Mutations in a nanobody designed against a PepSY domain-containing protein

Target, a PepSY domain-containing protein from Chloroflexota: MDPKTIKSISAQIYRQFPEMSGIAPKVRARPVPESQRAFKKPAAPTYLLNYQTKAALPEGKSISRWVRVVVDAQGKIIKITTSH

Starting nanobody, numbered sequentially along the chain: QVQLQESGGGLVQAGGSLRLSCAASGNDFSNYRYGWYRQAPGKERELVASIAPGMYPDYADSVKGRFTISRDNAKNTVYLQMNSLKPEDTAVYYCAANKVPISGGIREIDLIFDYWGQGTQVTVSS

Backbone model:
């Protein structure tokens, strides 16, 4: 995936989730699961961007925070999944 | 299931204001993502504004500072306040929605809308 596209996606994610600012995502291509959705056209590849950090909790504890972003081949965000 | 009905469209002079309303019928109003799309003649439909649980409202660059999306959970209604209207804002405006499930502390926000209204015409004259 083009670095300019990753930067554009990341800017949108940092605006919505400021705790992810400056975190580079782990990026991978994935096939569309054929058994879970009907398609009207041949499926184009999608990409998964995973942003992860740790948030501090009281008494020295921490919790993993993550945002996972599915984008289409043009870099348009189609799904966001977050830890709560 | 959700059914959506837009209202508040009409003719207004440039510089004027309109407020669009989207009445949502069905249950679980607060756990849906809502958006406003518009489509001008001969142009592609574009997302104007959206609002989702746990996220800030989002706007197209062309409307930032002029339009405001909001929701009223007591009335099961989503609004688009449109100020400083321009002739280029002339379009059919559609309300759209999709459910945002939450399970095990995980929120899944699909950015593809499942439910659509019939649309309301907004015409801005110079």
């Amino acid at each position: 995936m083009d670095p300019k596209t990753i930067k554009s996606i990341s800017a949108q994610i940092y605006r919505q989730f400021p705790e992810m600012s400056g975190i580079a995502p782990k990026v991978r291509a994935r096939p569309v699961p054929e058994s879970q959705r009907a398609f009207k056209k041949p499926a184009a590849p999608t990409y998964l961007l995973n942003y992860q950090t740790k948030a501090a909790l009281p008494e020295g504890k921490s919790i993993s925070r993550w945002v996972r972003v599915v984008v289409d081949a043009q870099g348009k965000i189609i799904k966001i999944t977050t830890s709560h | 299931q959700v059914q959506l009905q837009e209202s508040g469209g009409g003719l207004v002079q440039a510089g004027g204001s309109l407020r669009l309303s989207c009445a949502a019928s069905g249950n679980d109003f607060s756990n849906y993502r809502y958006g406003w799309y518009r489509q001008a003649p001969g142009k592609e439909r574009e997302l104007v504004a959206s609002i989702a649980p746990g996220m800030y409202p989002d706007y197209a660059d062309s409307v930032k500072g002029r339009f405001t999306i909001s929701r009223d959970n007591a009335k099961n209604t989503v609004y688009l306040q449109m100020n400083s209207l321009k002739p280029e804002d002339t379009a059919v405006y559609y309300c759209a929605a999709n459910k945002v499930p939450i399970s095990g502390g995980i929120r899944e926000i699909d950015l593809i809308f499942d439910y659509w209204g019939q649309g309301t015409q907004v015409t801005v004259s110079s």

All structures and binding outcomes here were predictions drawn from modeled interfaces, not measurements.

The first candidate carried I106V and R107Q in the binder's CDR3. I106 had rested against target W66, and R107 had formed a main-chain hydrogen bond with target T82, in a strand. The binder with both mutations was predicted to underperform the working design, which was still the starting nanobody. It could not be placed reliably on the target. The shorter valine may have covered W66 less well, but neither mutation was tested alone.

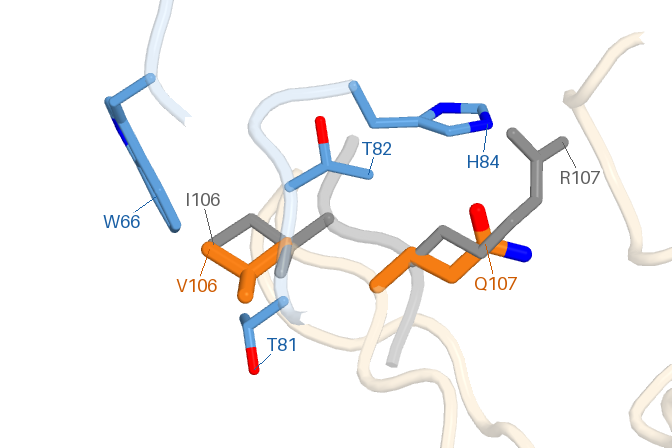
I106V and R107Q near target W66, T81, T82 and H84, with old side chains gray, new ones orange and target residues blue. These views use one predicted model apiece and draw its polar contacts as dashes; the text counts only contacts that most of the models share.

The next candidate combined R107L, at the position bonded to target T82, with Y56V in CDR2, where the tyrosine had lain against Q16 of a target helix and bonded to it through its backbone. The pair was computed to be affinity-neutral and was not kept. Both positions retained backbone bonds, while V56 touched target Q16 and P18, L107 touched T82 and H84, and binder D58 met Q16. Neither the aromatic ring nor the positive charge appeared indispensable, although opposing effects could have canceled.

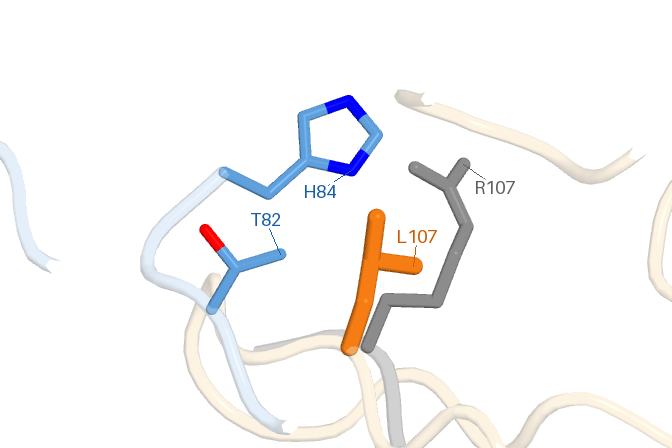
R107L beside target T82 and H84.

I106T and R107F again changed the binder residues that met target W66 and T82. Next to the working design, this variant was predicted to bind worse, and its placement was uncertain. A polar threonine could have been a poorer partner for the tryptophan ring, though the bulky phenylalanine might equally have been responsible.

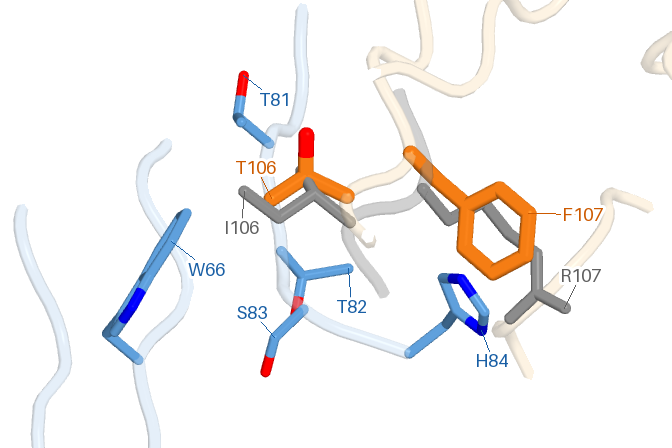
I106T and R107F with target W66, T81, T82, S83 and H84.

D58E lengthened the CDR2 residue that formed a salt bridge with target R15, and I109L altered a CDR3 residue that met target I80 through both side chain and backbone. This binder was predicted to fall far short of the working design, and no dependable complex emerged. Charge and hydrophobicity were conserved, suggesting that side-chain geometry mattered at one or both sites.

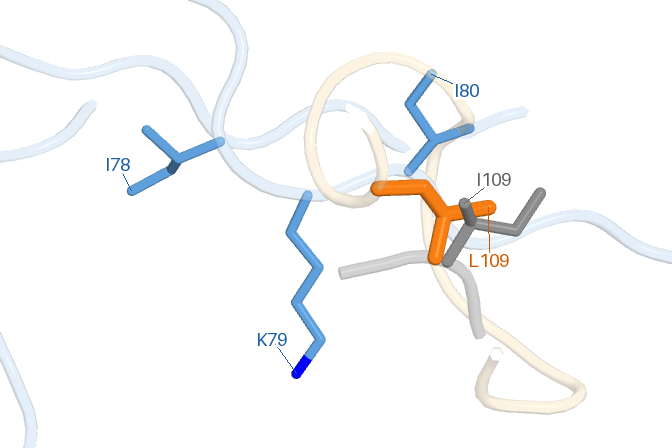
I109L laid onto the earlier design's pose, near target I78, K79 and I80.

Y56T put a small hydroxyl-bearing residue in place of the tyrosine lying against target Q16. The mutation was computed to reduce affinity and left the binding mode unresolved. Since the similarly sized valine had been tolerated alongside R107L, a loss of nonpolar surface was a more plausible cause than size alone.

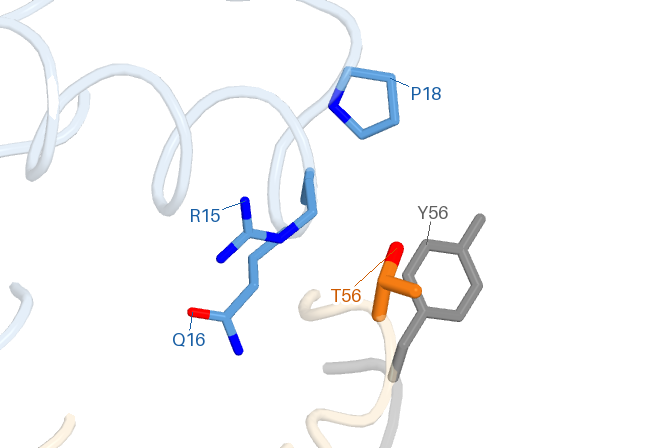
Y56T near target R15, Q16 and P18.

L111I changed the CDR3 leucine that contacted target I77 and I78 and shared a main-chain hydrogen bond with I78. Relative to the working design, the variant was predicted to bind less well, with no trustworthy placement. Isoleucine branches closer to the backbone and may have fitted this hydrophobic patch less well.

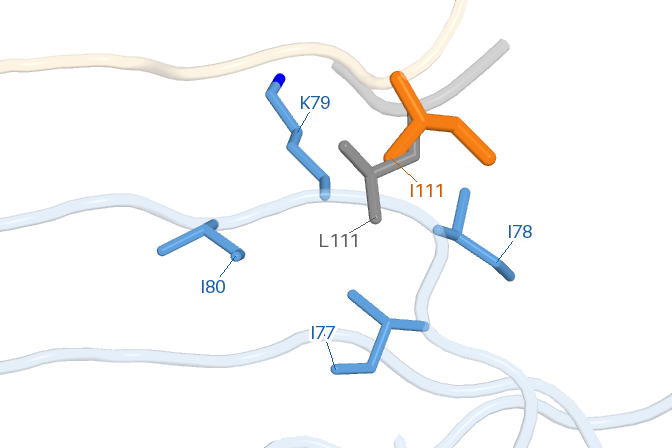
L111I beside target I77, I78, K79 and I80.

G105D added an acidic side chain to a CDR3 position whose backbone bonded to that of H84, the last residue of the target chain. The binder with G105D was predicted to trail the working design and did not settle into a clear binding mode. The carboxylate may have been too large or unfavorably charged for this site.

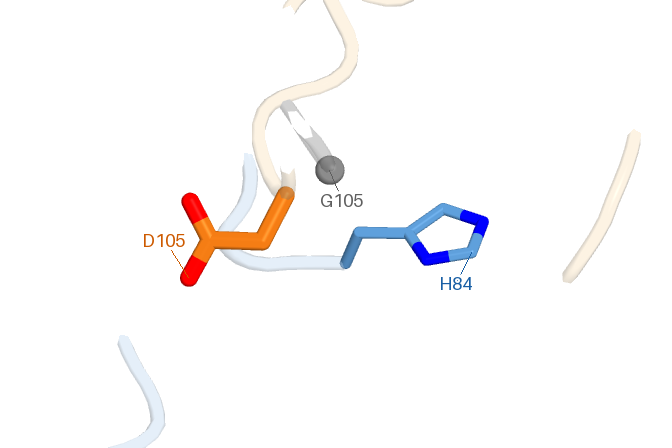
G105D next to target H84.

I109N introduced an amide where the binder's isoleucine had lain against target I80. It was computed to reduce affinity sharply, and the modeled complex was unreliable. Losing a hydrophobic contact beside the backbone bond to I80 was a likely cause.

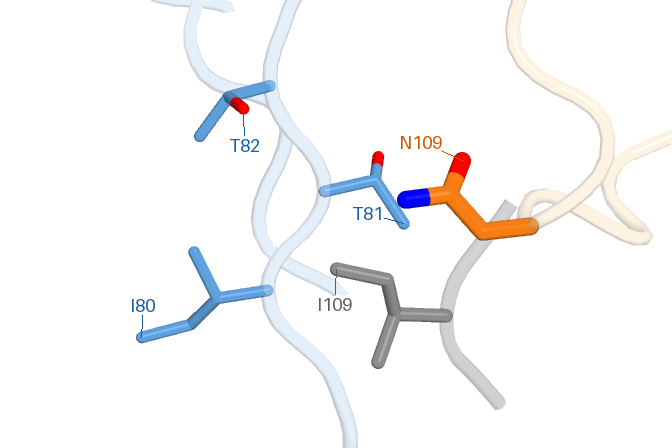
I109N with target I80, T81 and T82.

G105K and I109L together altered the binder residues paired with target H84 and I80. Compared with the working design, the variant was predicted to bind far worse and could not be positioned with confidence. Both candidates containing I109L had fared very poorly, hinting that isoleucine's shape mattered, but each had carried a second mutation.

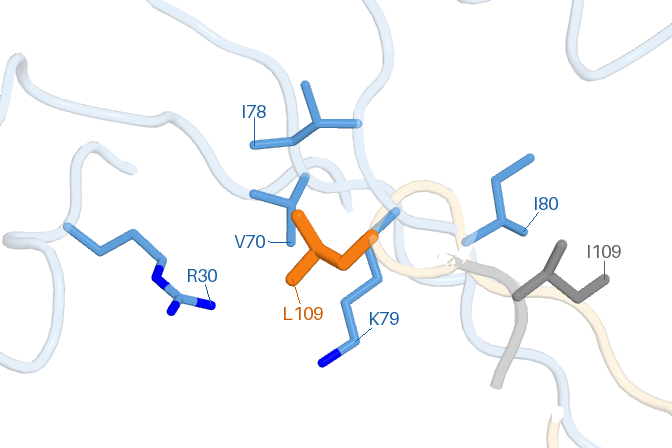
I109L laid onto the earlier design's pose, with target R30, V70, I78, K79 and I80.

R107N shortened the binder residue whose backbone bonded to target T82. This binder was predicted to underperform the working design by a wide margin, and its orientation on the target was undetermined. Asparagine suits extended strands relatively poorly and has little nonpolar surface. Either could explain why it fared badly where leucine, paired with Y56V, had been tolerated.

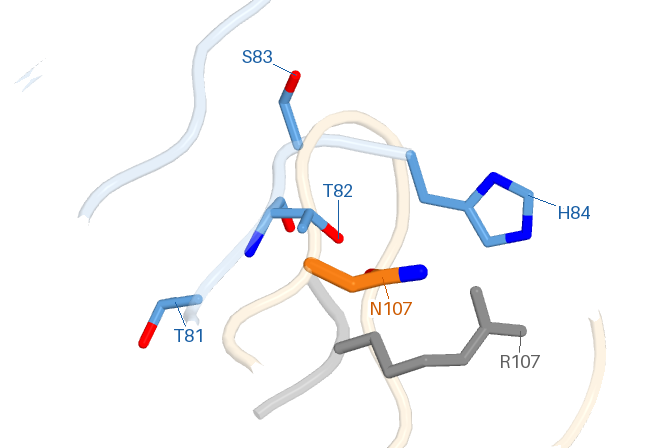
R107N laid onto the earlier design's pose, near target T81, T82, S83 and H84.

I109K placed a positive charge at the binder position that contacted target I80. The mutation was computed to lower affinity greatly, and no convincing complex was obtained. As with asparagine, a polar group probably suited this hydrophobic site poorly.

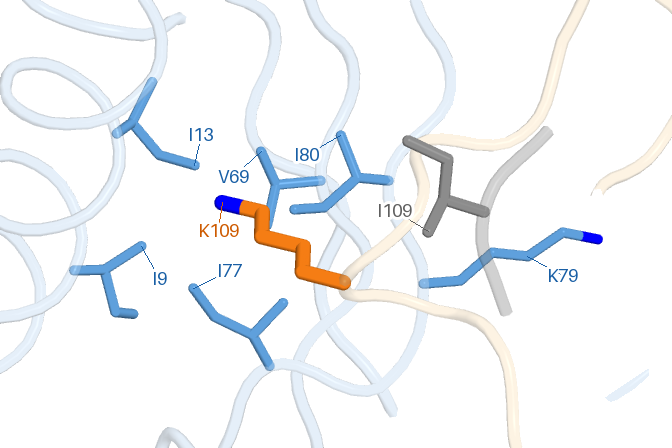
I109K laid onto the earlier design's pose, with target I9, I13, V69, I77, K79 and I80.

Y56F removed the hydroxyl from the ring against target Q16, while G105Q enlarged the residue bonded to target H84. Next to the working design, the variant was predicted to bind much more weakly, with an uncertain placement. Long side chains at binder position 105 had consistently accompanied losses, which cast suspicion on the glutamine without clearing Y56F.

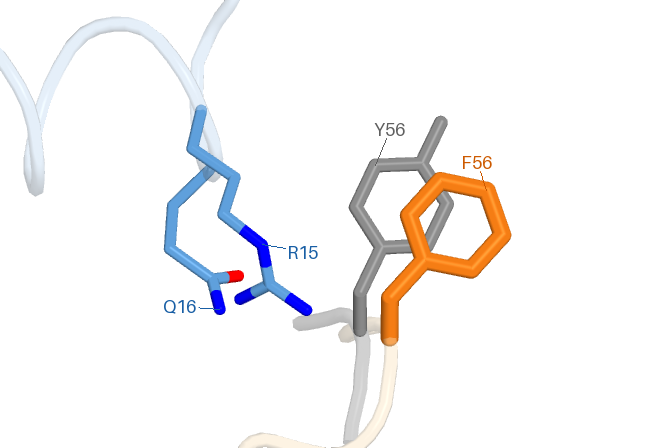
Y56F laid onto the earlier design's pose, beside target R15 and Q16.

L111F put an aromatic ring at the binder position touching target I77 and I78. The binder with L111F was predicted to outbind the working design and took its place. F111 kept both contacts and the main-chain bond to I78, and also reached target I80. The broader side chain probably covered more of the hydrophobic patch than either leucine or isoleucine.

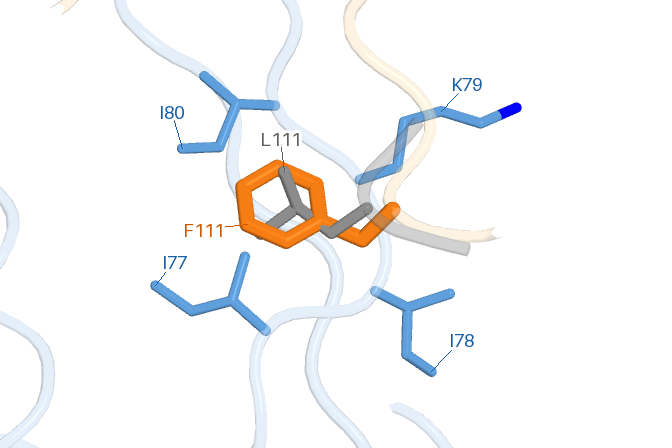
L111F with target I77, I78, K79 and I80.

G105S changed the glycine bonded to target H84, and I112N changed a CDR3 residue with no persistent target contact. The pair was computed to enhance affinity, and both mutations were carried forward. S105 kept the main-chain bond, rested against H84 and added a hydrogen bond to the backbone of target S83, while N112 made no lasting contact. A small hydroxyl may have fitted where larger groups had not, but the gain could not be assigned to either mutation.

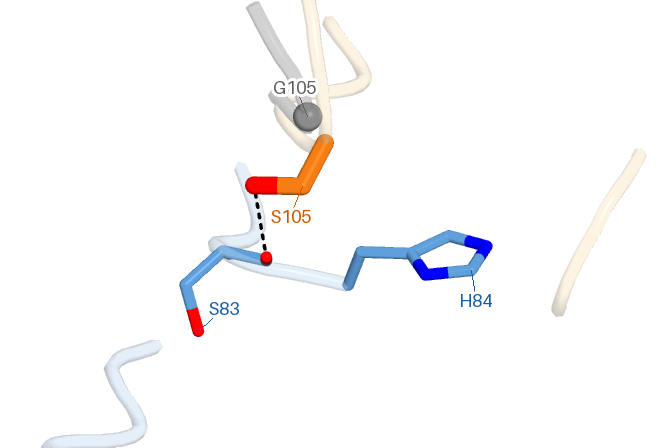
G105S beside target S83 and H84.

P101R replaced a CDR3 proline that had no regular contact with the target. Relative to the working design, the variant was predicted to bind better, and it was adopted. R101 formed no stable contact either, and the bond from binder S105 to target S83 disappeared. The contacts did not explain the gain, which might have reflected loop conformation or overall charge.

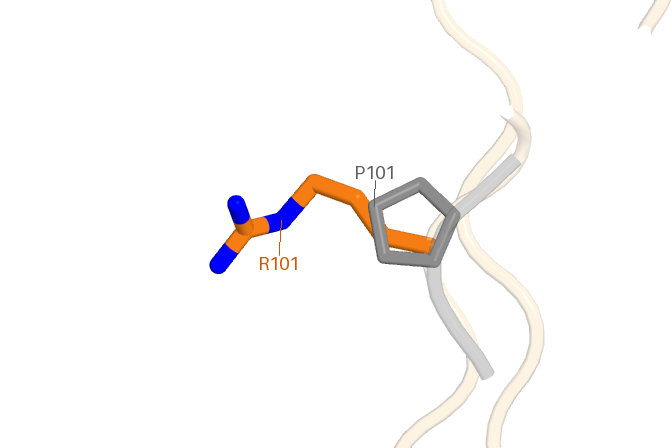
P101R, with no target residue close enough to be drawn.

Y56R and F111R replaced the binder's aromatic residues at target Q16 and at the I77, I78 and I80 patch. This binder was predicted to lag far behind the working design. R56 kept a backbone bond and touched target Q16 and P18, while R111 held on to I77 and I78 but lost I80. Binder M55 and D58 gained contacts with target F17 and Q16, and binder K64 came close to the like-charged target R15. Charge on the hydrophobic patch and repulsion near R15 could both have contributed.

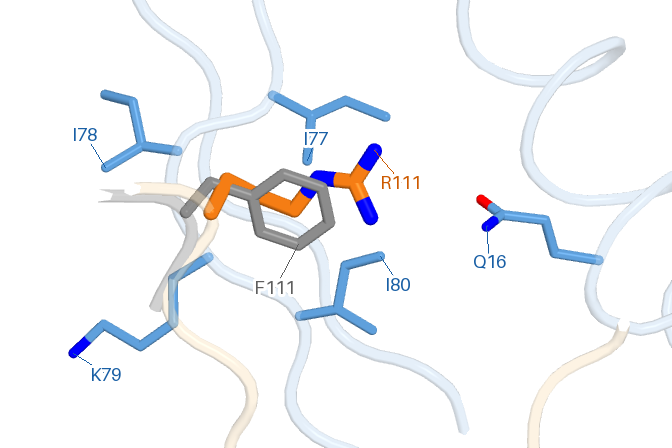
F111R with target Q16, I77, I78, K79 and I80.

S103T added a methyl group to a CDR3 serine that did not consistently touch the target. It was computed to leave affinity about the same and was not retained. T103 also lacked a lasting contact, which probably left the extra methyl with little to do.

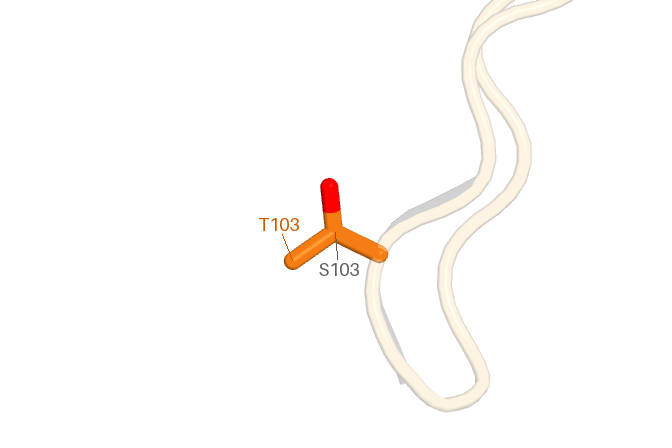
S103T, with no target residue close enough to be drawn.

S103T was then combined with G104P, at a neighboring CDR3 position that likewise had no persistent target contact. Against the working design, this variant was predicted to bind better, and both mutations were kept. P104 only grazed target H84, but the backbones of binder T103 and I106 now bonded to that histidine. Binder I106 also met target T81, and E108 traded its salt bridge with target K79 for a hydrogen bond to T81. Because S103T alone had been neutral, the proline, by itself or with the threonine, probably helped by stiffening the loop in a favorable shape.

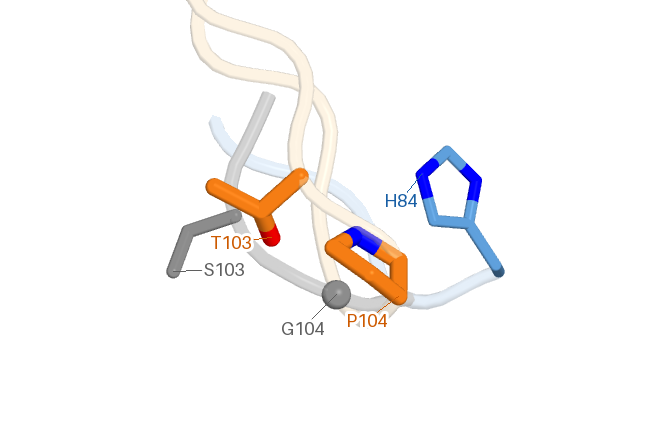
S103T and G104P near target H84.

Y56N put a small amide in place of the tyrosine against target Q16. The binder with Y56N was predicted to underperform the working design and was set aside. N56 bonded to the backbones of target R15 and Q16 and touched Q16 and P18. Binder M55 gained a contact with target F17, and D58 with Q12 and Q16, but binder E108 lost its hold on target T81. The new contacts apparently did not make up for that loss and the smaller nonpolar surface at position 56.

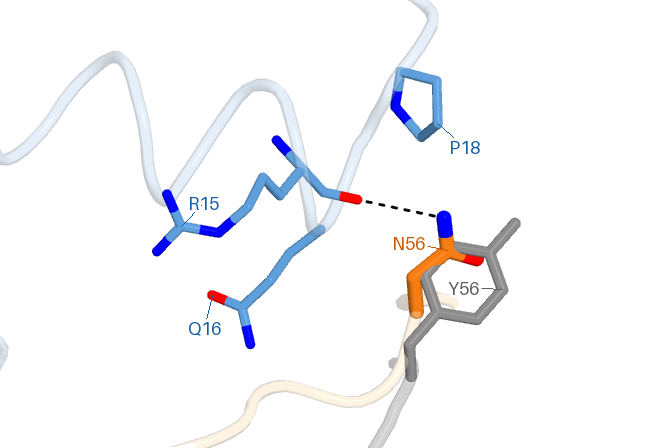
Y56N with target R15, Q16 and P18.

The best design overall carried P101R, S103T, G104P, G105S, L111F and I112N. Its interface was modeled with confidence, and it was predicted to bind far better than the starting nanobody.

Final design: QVQLQESGGGLVQAGGSLRLSCAASGNDFSNYRYGWYRQAPGKERELVASIAPGMYPDYADSVKGRFTISRDNAKNTVYLQMNSLKPEDTAVYYCAANKVRITPSIREIDFNFDYWGQGTQVTVSS

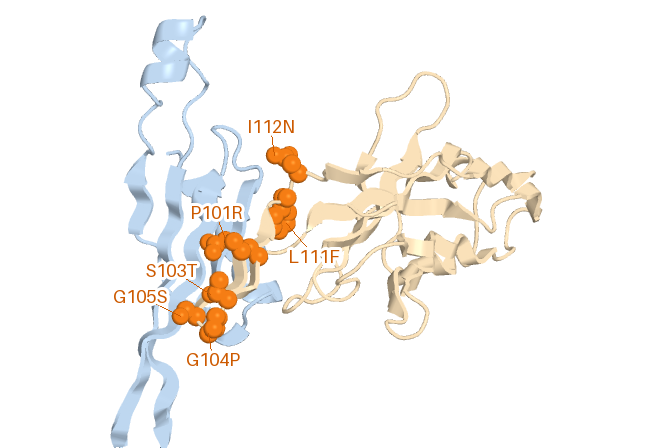
The final complex, with the target pale blue, the binder pale orange and side chains that differ from the start shown as orange spheres.

The predictions favored a CDR3 that ran along the target's last strand, with binder positions 111, 109, 107 and 105 making main-chain bonds to target I78, I80, T82 and H84. Side chains mattered even at these backbone contacts. Phenylalanine was preferred at 111, where it covered target I77, I78 and I80, and isoleucine at 109. Position 107 accepted arginine or, in one paired change, leucine, and 105 did best with glycine or serine. Binder I106 against target W66 and T81, and E108 against K79 and T81, completed this stretch. P104 and R101 appeared to help indirectly, so loop positions with little target contact also deserved attention. At the target helix, binder M55 and Y56 covered Q16, and no replacement for the tyrosine brought a gain.

The predictions disfavored polar or charged residues at binder position 109, isoleucine at 111, asparagine at 107, aspartate at 105 and small polar residues at 56. Arginine at 56 or 111, leucine at 109, lysine or glutamine at 105 and smaller residues at 106 were also suspect, although they were tested only in combinations.